Designing a nanobody against the RsbT antagonist protein RsbS

A surface that mixes hydrocarbon with charge poses two problems at once: a binder has to cover the nonpolar side chains, and it has to do so without stripping water from charged groups that then find no partner. The largely helical site considered here, on the RsbT antagonist protein RsbS from Thermomonosporaceae, is such a surface. All structures and outcomes below are computational predictions, judged at the interface, and none is measured.

Target sequence: MDRVPVLELDGVLLASIQTELTDATVVALQEDLLDRAAATGADGVVIDVSAVEVIDSYLARVLTEITLAVRMLAARTVVAGMRPAVAVTLVEMGLDLPGVETARSPAHALEMLARR

Starting nanobody (VHH): QVQLVESGGGSVQAGGSLRLSCAASGNTDDLKTFGWFRQAPGKEREGVAALIRSDGSTYYADSVKGRFTVSLDNAKNTVYLQMNSLKPEDTALYYCAALFLPARRLLLKPQAWLYWGQGTQVTVSA

Folding the sequences together gives this model.
Amino acid sequence: MDRVPVLELDGVLLASIQTELTDATVVALQEDLLDRAAATGADGVVIDVSAVEVIDSYLARVLTEITLAVRMLAARTVVAGMRPAVAVTLVEMGLDLPGVETARSPAHALEMLARR
Amino acid sequence: QVQLVESGGGSVQAGGSLRLSCAASGNTDDLKTFGWFRQAPGKEREGVAALIRSDGSTYYADSVKGRFTVSLDNAKNTVYLQMNSLKPEDTALYYCAALFLPARRLLLKPQAWLYWGQGTQVTVSA
């Protein structure tokens, strides 16, 4: 089972999503993010989806569930690098990311989080 | 499309019992976690109970432990909430909820849940 690495950069947690996820990998990532956010009092979490060109219904649902859960513990949650096709798919499925910020890239997300 | 439909609500005197049902339809094999929530008038929605499909693990709010039991009938894709020793404070609109992940964190926090039913009213009179 491949794990999604969680990096800590100056009080911000960063995870980059690749396309081949299973329930086990996704649950492990969610738990890692929640544990790290609780332990460090992270200022923000960046979920980088820039490597995702096309999103299927499974990835869309699990991304939404991870993001909602992380938002409960992190001061800010940013989804970075969302391609237009991915954004359209989320809207068509009725998946809203309330209270979640978006950024053009992981670098932009880090700049956004540094300002507060 | 996943649909959750609650039933079994009604009026009962304090000390009584009710059993709520939540029938799931649609892509139900993908649903891994079920929950019950409630919202009293003028209050925020709060978690009551949760159940993880794969191993049957259950979780309860402190206010209902020992009185309420959540269970699942996999054959019918129906989750139940048995409510015993009801109190007027249990009066609320009760909602069924579901997740696609077998998550074990934040199970009683409504903000972490994705799919919701329309709710069924429970009224407990003194």
């Amino acid at each position: 089972m491949d794990r999604v690495p969680v990096l800590e950069l100056d009080g911000v947690l960063l995870a980059s999503i690749q396309t081949e996820l299973t329930d086990a990998t996704v649950v492990a990532l969610q738990e890692d993010l929640l544990d790290r956010a609780a332990a460090t009092g992270a200022d923000g979490v960046v979920i980088d989806v820039s490597a995702v060109e096309v999103i299927d219904s499974y990835l869309a649902r699990v991304l939404t569930e991870i993001t909602l859960a992380v938002r409960m513990l992190a001061a800010r949650t940013v989804v970075a690098g969302m391609r237009p096709a991915v954004a359209v798919t989320l809207v068509e499925m009725g998946l809203d990311l309330p209270g979640v910020e978006t950024a053009r890239s992981p670098a932009h997300a880090l700049e956004m989080l540094a300002r507060r | 499309q996943v649909q959750l439909v609650e039933s079994g609500g009604g009026s009962v005197q304090a000390g009584g019992s009710l059993r709520l049902s939540c029938a799931a339809s649609g892509n139900t094999d993908d649903l891994k976690t079920f929950g019950w929530f409630r919202q009293a008038p003028g209050k925020e929605r709060e978690g009551v109970a949760a159940l993880i499909r794969s191993d049957g693990s259950t979780y309860y709010a402190d206010s209902v432990k020992g009185r309420f039991t959540v269970s699942l009938d996999n054959a019918k894709n129906t989750v139940y909430l048995q409510m015993n020793s009801l109190k007027p404070e249990d009066t609320a609109l009760y909602y069924c909820a579901a997740l696609f992940l077998p998550a074990r964190r934040l199970l009683l926090k409504p903000q972490a849940w994705l799919y919701w039913g329309q709710g069924t009213q429970v009224t407990v009179s003194a």

Residues are numbered sequentially along each chain, not by an antibody scheme. The starting binder meets the target mainly through its third hypervariable loop, CDR3. Binder Phe100 lies against target Arg61, binder Leu101 covers target Val26, Val27 and Val62, and both hydrogen-bond through their backbones to target Glu65. Further along the loop, Arg105 pairs with target Asp35, and Leu106 rests on target Leu34, Ala69 and Met72. CDR1 adds salt bridges from Asp30 to target Arg61 and from Lys32 to target Asp23.

Every substitution is in the binder. Each variant is made from, and compared with, the working design, meaning the best one up to that point.

1. With Leu99Arg/Ala112Val, both in CDR3, predicted affinity is higher. Leu99 offers only hydrocarbon to target Glu65, whereas arginine forms a salt bridge with it. Ala112 hardly reaches target Leu68 and Ala69, and the larger valine settles against Ala69. Either the charge pairing or the closer fit could account for the gain, and both substitutions enter the working design.

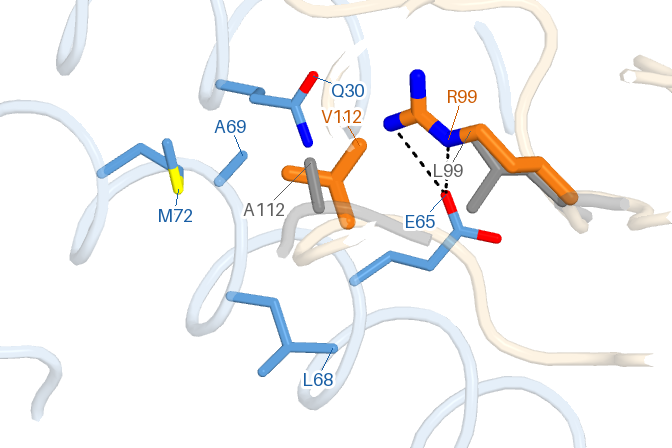
Leu99Arg/Ala112Val, with old side chains in gray, new ones in orange, and target Gln30, Glu65, Leu68, Ala69 and Met72 in blue. Dashes in these pictures mark polar contacts in a single prediction; the text counts only contacts that most of the models share.

2. Leu106Asn/Leu114Met makes predicted binding much weaker. In the working design, Leu106 covers target Leu34, Ala69 and Met72, and Leu114, also in CDR3, lies against target Thr64 and Glu65. The variant cannot be placed reliably, so its contacts are unknown. A polar amide facing a nonpolar patch is a plausible cause, but the methionine may contribute.

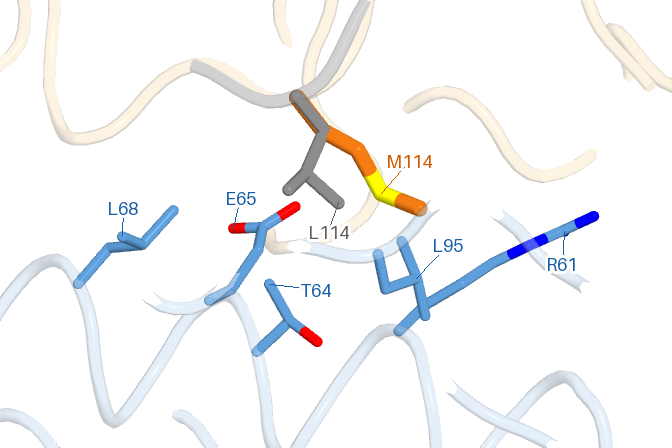
Leu114Met laid onto the earlier design's pose, near target Arg61, Thr64, Glu65, Leu68 and Leu95.

3. Leu114Ala is inferior by the score. Trimming the side chain to a methyl group gives up the contact with target Thr64 and Glu65 and leaves only a glancing touch on target Leu68. The lost packing probably explains the decline, and the leucine stays.

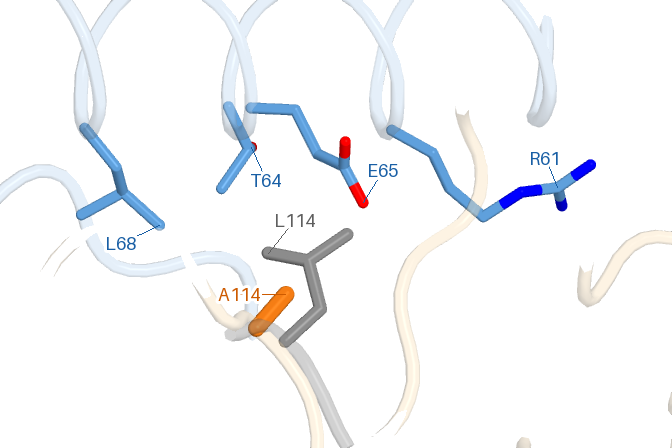
Leu114Ala beside target Arg61, Thr64, Glu65 and Leu68.

4. Lys32Leu/Phe100Asp, spanning CDR1 and CDR3, is predicted to destabilize the complex severely. Leucine cannot keep the lysine's salt bridge to target Asp23, and aspartate cannot cover target Tyr58, Arg61 and Val62 as the phenyl ring does. No dependable arrangement emerges. In the old one, the new carboxylate would also lie near target Glu65, so several causes are possible.

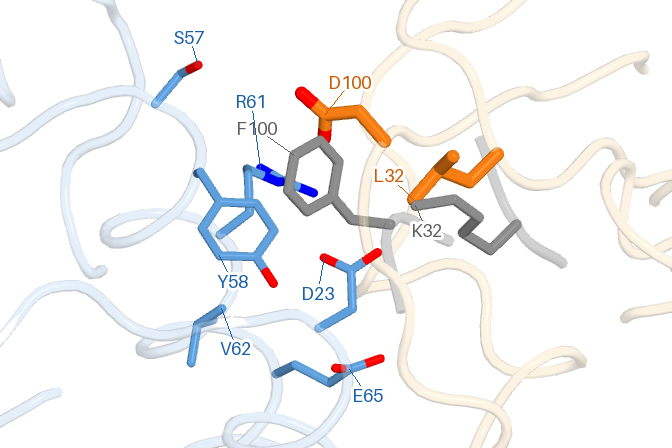
Lys32Leu/Phe100Asp with target Asp23, Tyr58, Arg61, Val62 and Glu65.

5. For Arg99Asn/Leu106Val, predicted affinity is far lower. The neutral asparagine cannot form the salt bridge to target Glu65, and valine has less reach than leucine toward target Leu34, Ala69 and Met72. The binder's position becomes uncertain, and the two likely losses cannot be weighed separately.

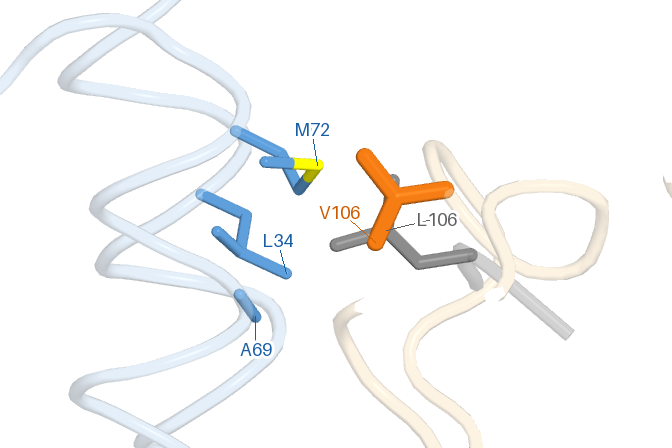
Leu106Val with target Leu34, Ala69 and Met72.

6. Arg105His/Leu114Gln is predicted to be very harmful. Arg105 does two jobs, lying along target Leu34 and pairing its charge with target Asp35, and a short, mostly neutral histidine is unlikely to do both. Glutamine meanwhile replaces the hydrocarbon against target Thr64 and Glu65 with a polar group. No trustworthy complex is predicted, and either change may be responsible.

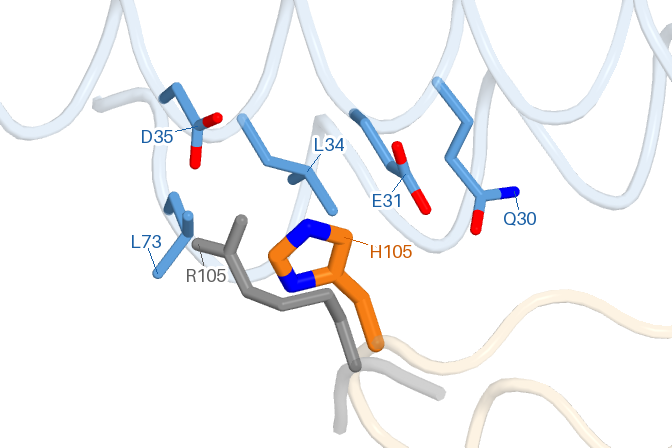
Arg105His among target Gln30, Glu31, Leu34, Asp35 and Leu73.

7. With Leu114Arg alone, predicted binding is much weaker. Because the leucine touches target Glu65, one might expect arginine to gain a salt bridge, yet the binder finds no well-defined position. Target Arg61 is also nearby, so repulsion or poor accommodation of the long side chain may outweigh any attraction.

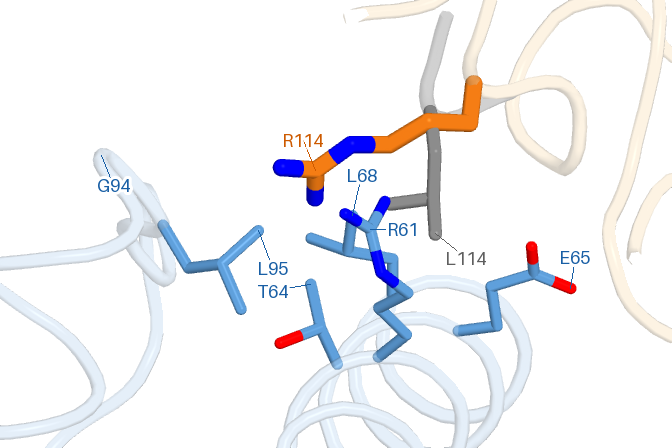
Leu114Arg near target Arg61, Thr64, Glu65, Leu68 and Leu95.

8. Ala103Leu, in CDR3, is predicted to stabilize the complex greatly. Alanine only grazes target Val27 and Gln30, while leucine presses against Gln30. Its neighbors adjust too: binder Leu101 trades its packing against target Glu65 for target Gln30 and Ile66, and binder Arg99 now lies against Glu65. The CDR1 salt bridges to target Arg61 and Asp23 disappear, which suggests that a better seated CDR3 more than repays their loss. Leu103 is carried forward.

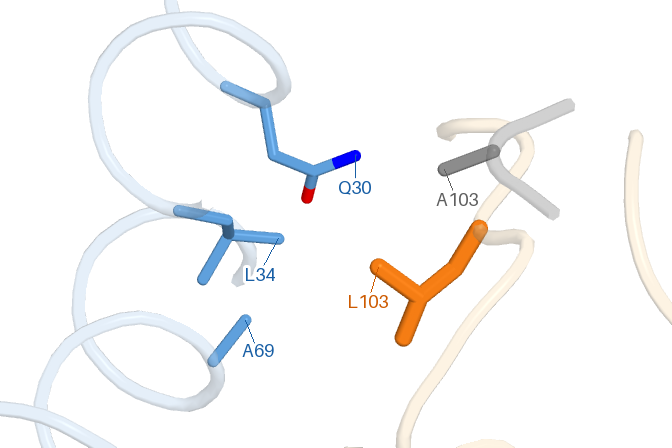
Ala103Leu with target Gln30, Leu34 and Ala69.

9. Arg99Glu/Leu106Arg is far inferior by the score. Arg99 now hydrogen-bonds to target Gln30 besides pairing with target Glu65, and Leu106 rests on target Met72 and Leu73. The variant yields no credible binding geometry. In the old one it would set an acid against an acid and put a charge on a nonpolar patch, either of which could be costly.

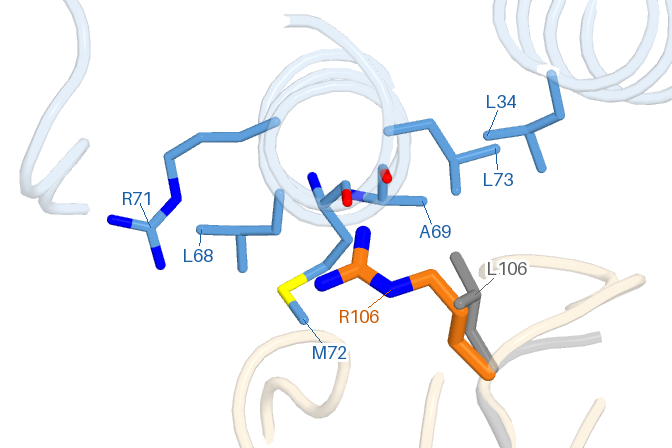
Leu106Arg laid onto the earlier design's pose, near target Leu34, Ala69, Arg71, Met72 and Leu73.

10. Leu114Ala/Tyr115Asp is predicted to be helpful. Alanine surrenders the leucine's current packing against target Arg61, Glu65 and Leu95 and makes only faint contacts. Next to it in CDR3, aspartate turns the tyrosine's hydrogen bond with Arg61 into a salt bridge, although it sits near the like charge of Glu65. Binder Gln1, in the framework, also gains a hydrogen bond to Arg61. Since Leu114Ala alone is unfavorable in variant 3, the aspartate plausibly supplies the gain, but the background has changed and this is not a clean test. Both substitutions join the working design.

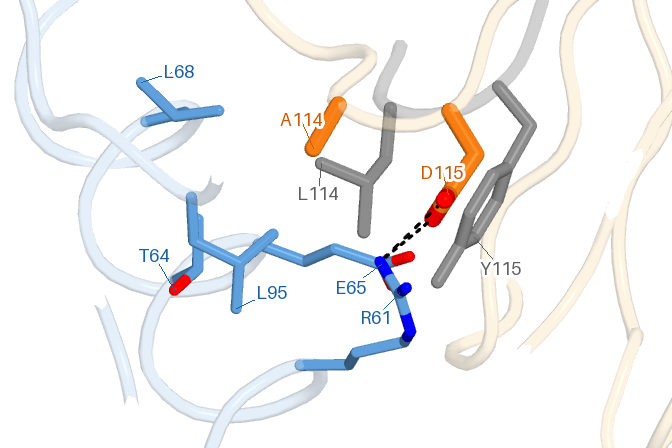
Leu114Ala/Tyr115Asp with target Arg61, Thr64, Glu65, Leu68 and Leu95.

11. Predicted affinity is much lower with Leu101His. This leucine nestles among target Val26, Gln30, Val62 and Ile66. Histidine keeps the backbone bond to target Glu65 and the contact with Val26, but otherwise lies against target Asp23, Val27 and Tyr58, hydrogen-bonding to Asp23 and Tyr58. Binder Leu103 gains packing, and binder Arg104 a salt bridge to target Glu31. These additions apparently cannot replace a hydrocarbon side chain in a largely nonpolar pocket.

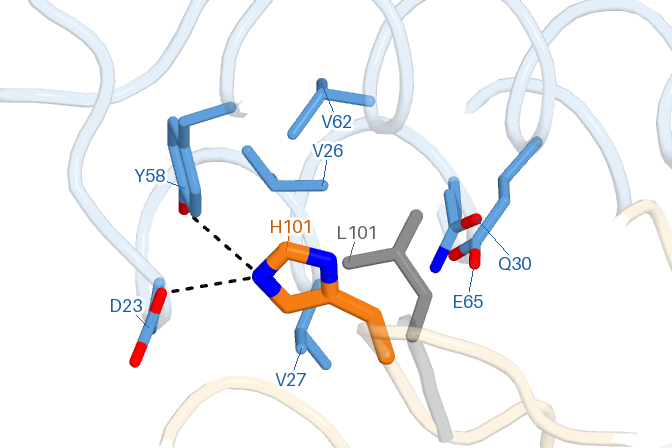
Leu101His among target Asp23, Val26, Val27, Gln30, Tyr58, Val62 and Glu65.

12. Phe100Trp/Val112Ile is predicted to destabilize the complex greatly. Both substitutions enlarge a side chain that already touches the target, Phe100 at target Tyr58 and Arg61 and Val112 at target Ala69. Crowding at either place is a reasonable guess, but the modelled complex is too uncertain to show it.

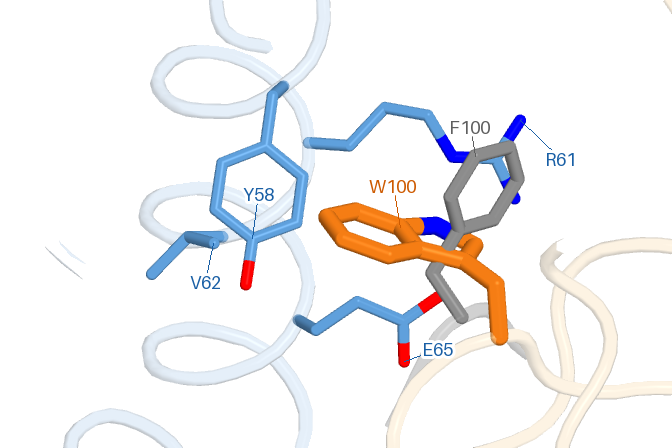
Phe100Trp with target Tyr58, Arg61, Val62 and Glu65.

13. Gln111Asp/Trp113Leu, both in CDR3, gives far weaker predicted binding. Gln111 leans on target Met72, Trp113 only skims target Leu68, and the variant has no reliable placement. A carboxylate may suit the methionine poorly, or the tryptophan may support the loop's shape. The contacts alone do not explain so large a loss.

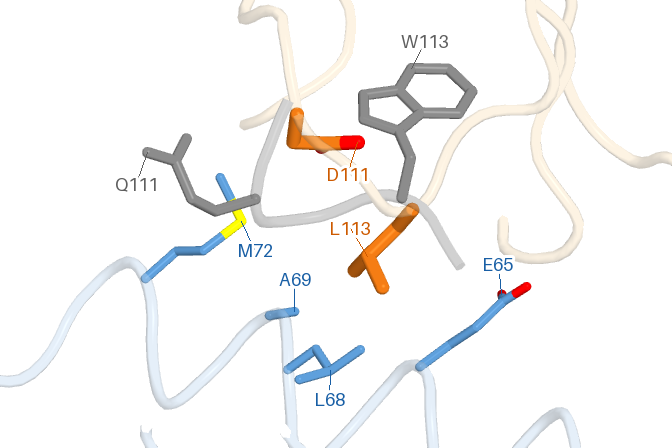
Gln111Asp/Trp113Leu near target Glu65, Leu68, Ala69 and Met72.

14. Phe100Arg is predicted to be highly harmful. Phenylalanine lies against target Tyr58 and Arg61 while its backbone bonds to target Glu65. Arginine keeps none of this beyond a marginal contact with Tyr58. This single substitution shows that the position matters to the prediction, probably because a neutral ring fits beside Arg61 where another positive charge is repelled.

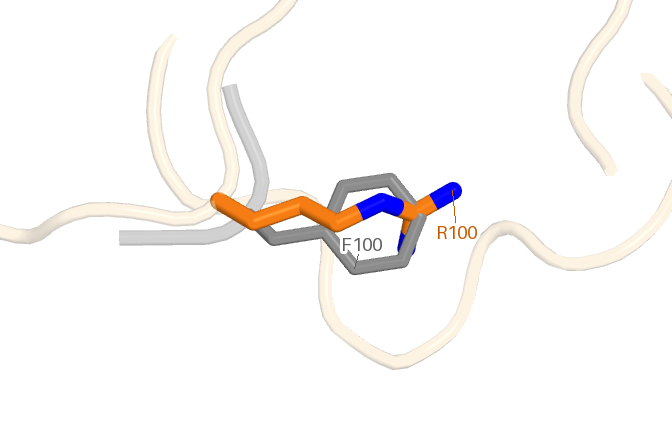
Phe100Arg with the old binder laid onto the new pose and no target residue close enough to be drawn.

15. Asn27Asp, in CDR1, leaves predicted affinity about the same. The asparagine only brushes target Ser57, and the aspartate has no lasting contact. The position seems too peripheral for the added charge to matter, and the working design keeps Asn27.

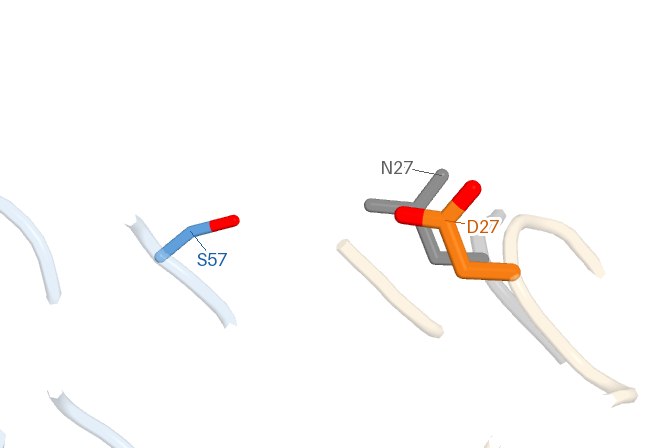
Asn27Asp with target Ser57.

16. Under Gln111Ala/Asp115Arg, predicted binding is weaker. Alanine still touches target Met72, as the glutamine does, but Arg115 finds no steady partner. Target Arg61 loses both its salt bridge and its hydrogen bond with binder Gln1, and new packing of binder Phe100 against target Glu65 does not compensate. The contacts point toward the charge reversal, although it is not tested alone.

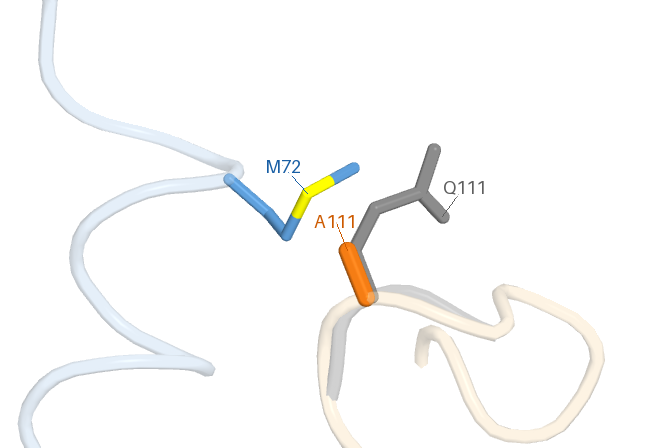
Gln111Ala with target Met72.

17. Asn27His/Phe100Tyr is predicted to be harmless, with no clear gain. His27 makes no consistent contact, losing only the faint one with target Ser57. Tyrosine reproduces the phenylalanine's packing against target Tyr58 and Arg61 and its backbone bond to target Glu65, so the site appears to tolerate a hydroxyl on the ring. Neither substitution is kept.

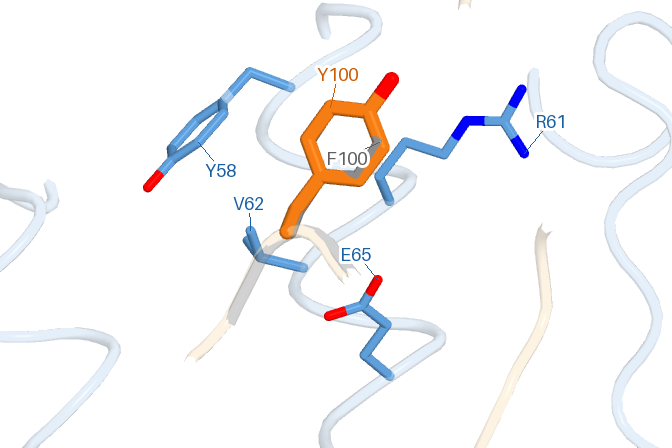
Phe100Tyr beside target Tyr58, Arg61, Val62 and Glu65.

18. Asp115Glu is about equal by the score. Glutamate preserves the salt bridge with target Arg61 and no longer sits close to target Glu65, though that relief brings no evident benefit. Charge seems to matter more than length here, and Asp115 stays.

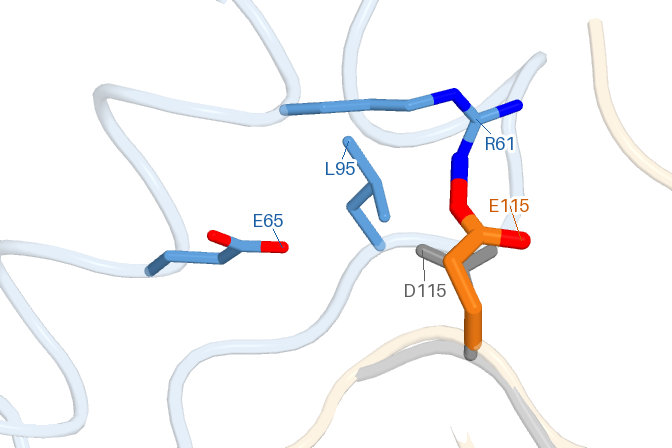
Asp115Glu with target Arg61, Glu65 and Leu95.

The best design overall is variant 10, which carries Leu99Arg/Ala103Leu/Ala112Val/Leu114Ala/Tyr115Asp. Its predicted binding is far stronger than that of the starting nanobody, and its interface is modelled with confidence.

Final sequence: QVQLVESGGGSVQAGGSLRLSCAASGNTDDLKTFGWFRQAPGKEREGVAALIRSDGSTYYADSVKGRFTVSLDNAKNTVYLQMNSLKPEDTALYYCAARFLPLRRLLLKPQVWADWGQGTQVTVSA

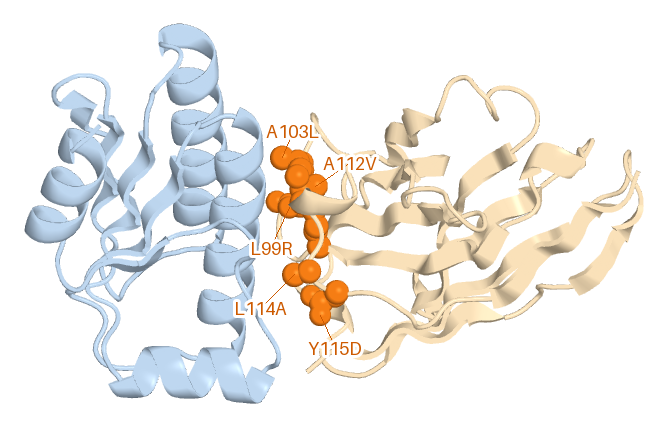
The whole final complex, with the target in pale blue, the binder in pale orange, and side chains that differ from the start as orange spheres.

The predictions favor a binder that works mainly through CDR3. At its center they favor phenylalanine or tyrosine at position 100, against target Tyr58 and Arg61, and leucine at 101, among target Val26, Gln30, Val62 and Ile66, with both backbones bonded to target Glu65. Leucine at 103 gives the only large gain traced to a single substitution. It is not among the steady contacts of the final model, so it may act partly by seating the loop.

Around this center, the favored charges complement the target's: binder Arg99 for target Glu65, binder Arg105 for target Glu31 and Asp35, and either acid at binder position 115 for target Arg61. Nonpolar contact continues with binder Leu106 on target Leu73, binder Val112 on target Ala69, and binder Lys109 and Gln111 on target Met72. The evidence for these preferences is less direct, since it comes mostly from paired substitutions and Lys109 is never varied.

The clearest things to avoid in the binder are arginine at 100 or 114 and histidine at 101, while alanine at 114 is favored only in a design that also has Leu103 and an acid at 115. Paired substitutions further caution against removing or reversing the charges at 99, 105 and 115, shortening Leu106 or making it polar, enlarging 100 and 112 together, and combining Asp111 with Leu113. Overall, the predictions favor keeping the aromatic and aliphatic center intact and matching the charges around it.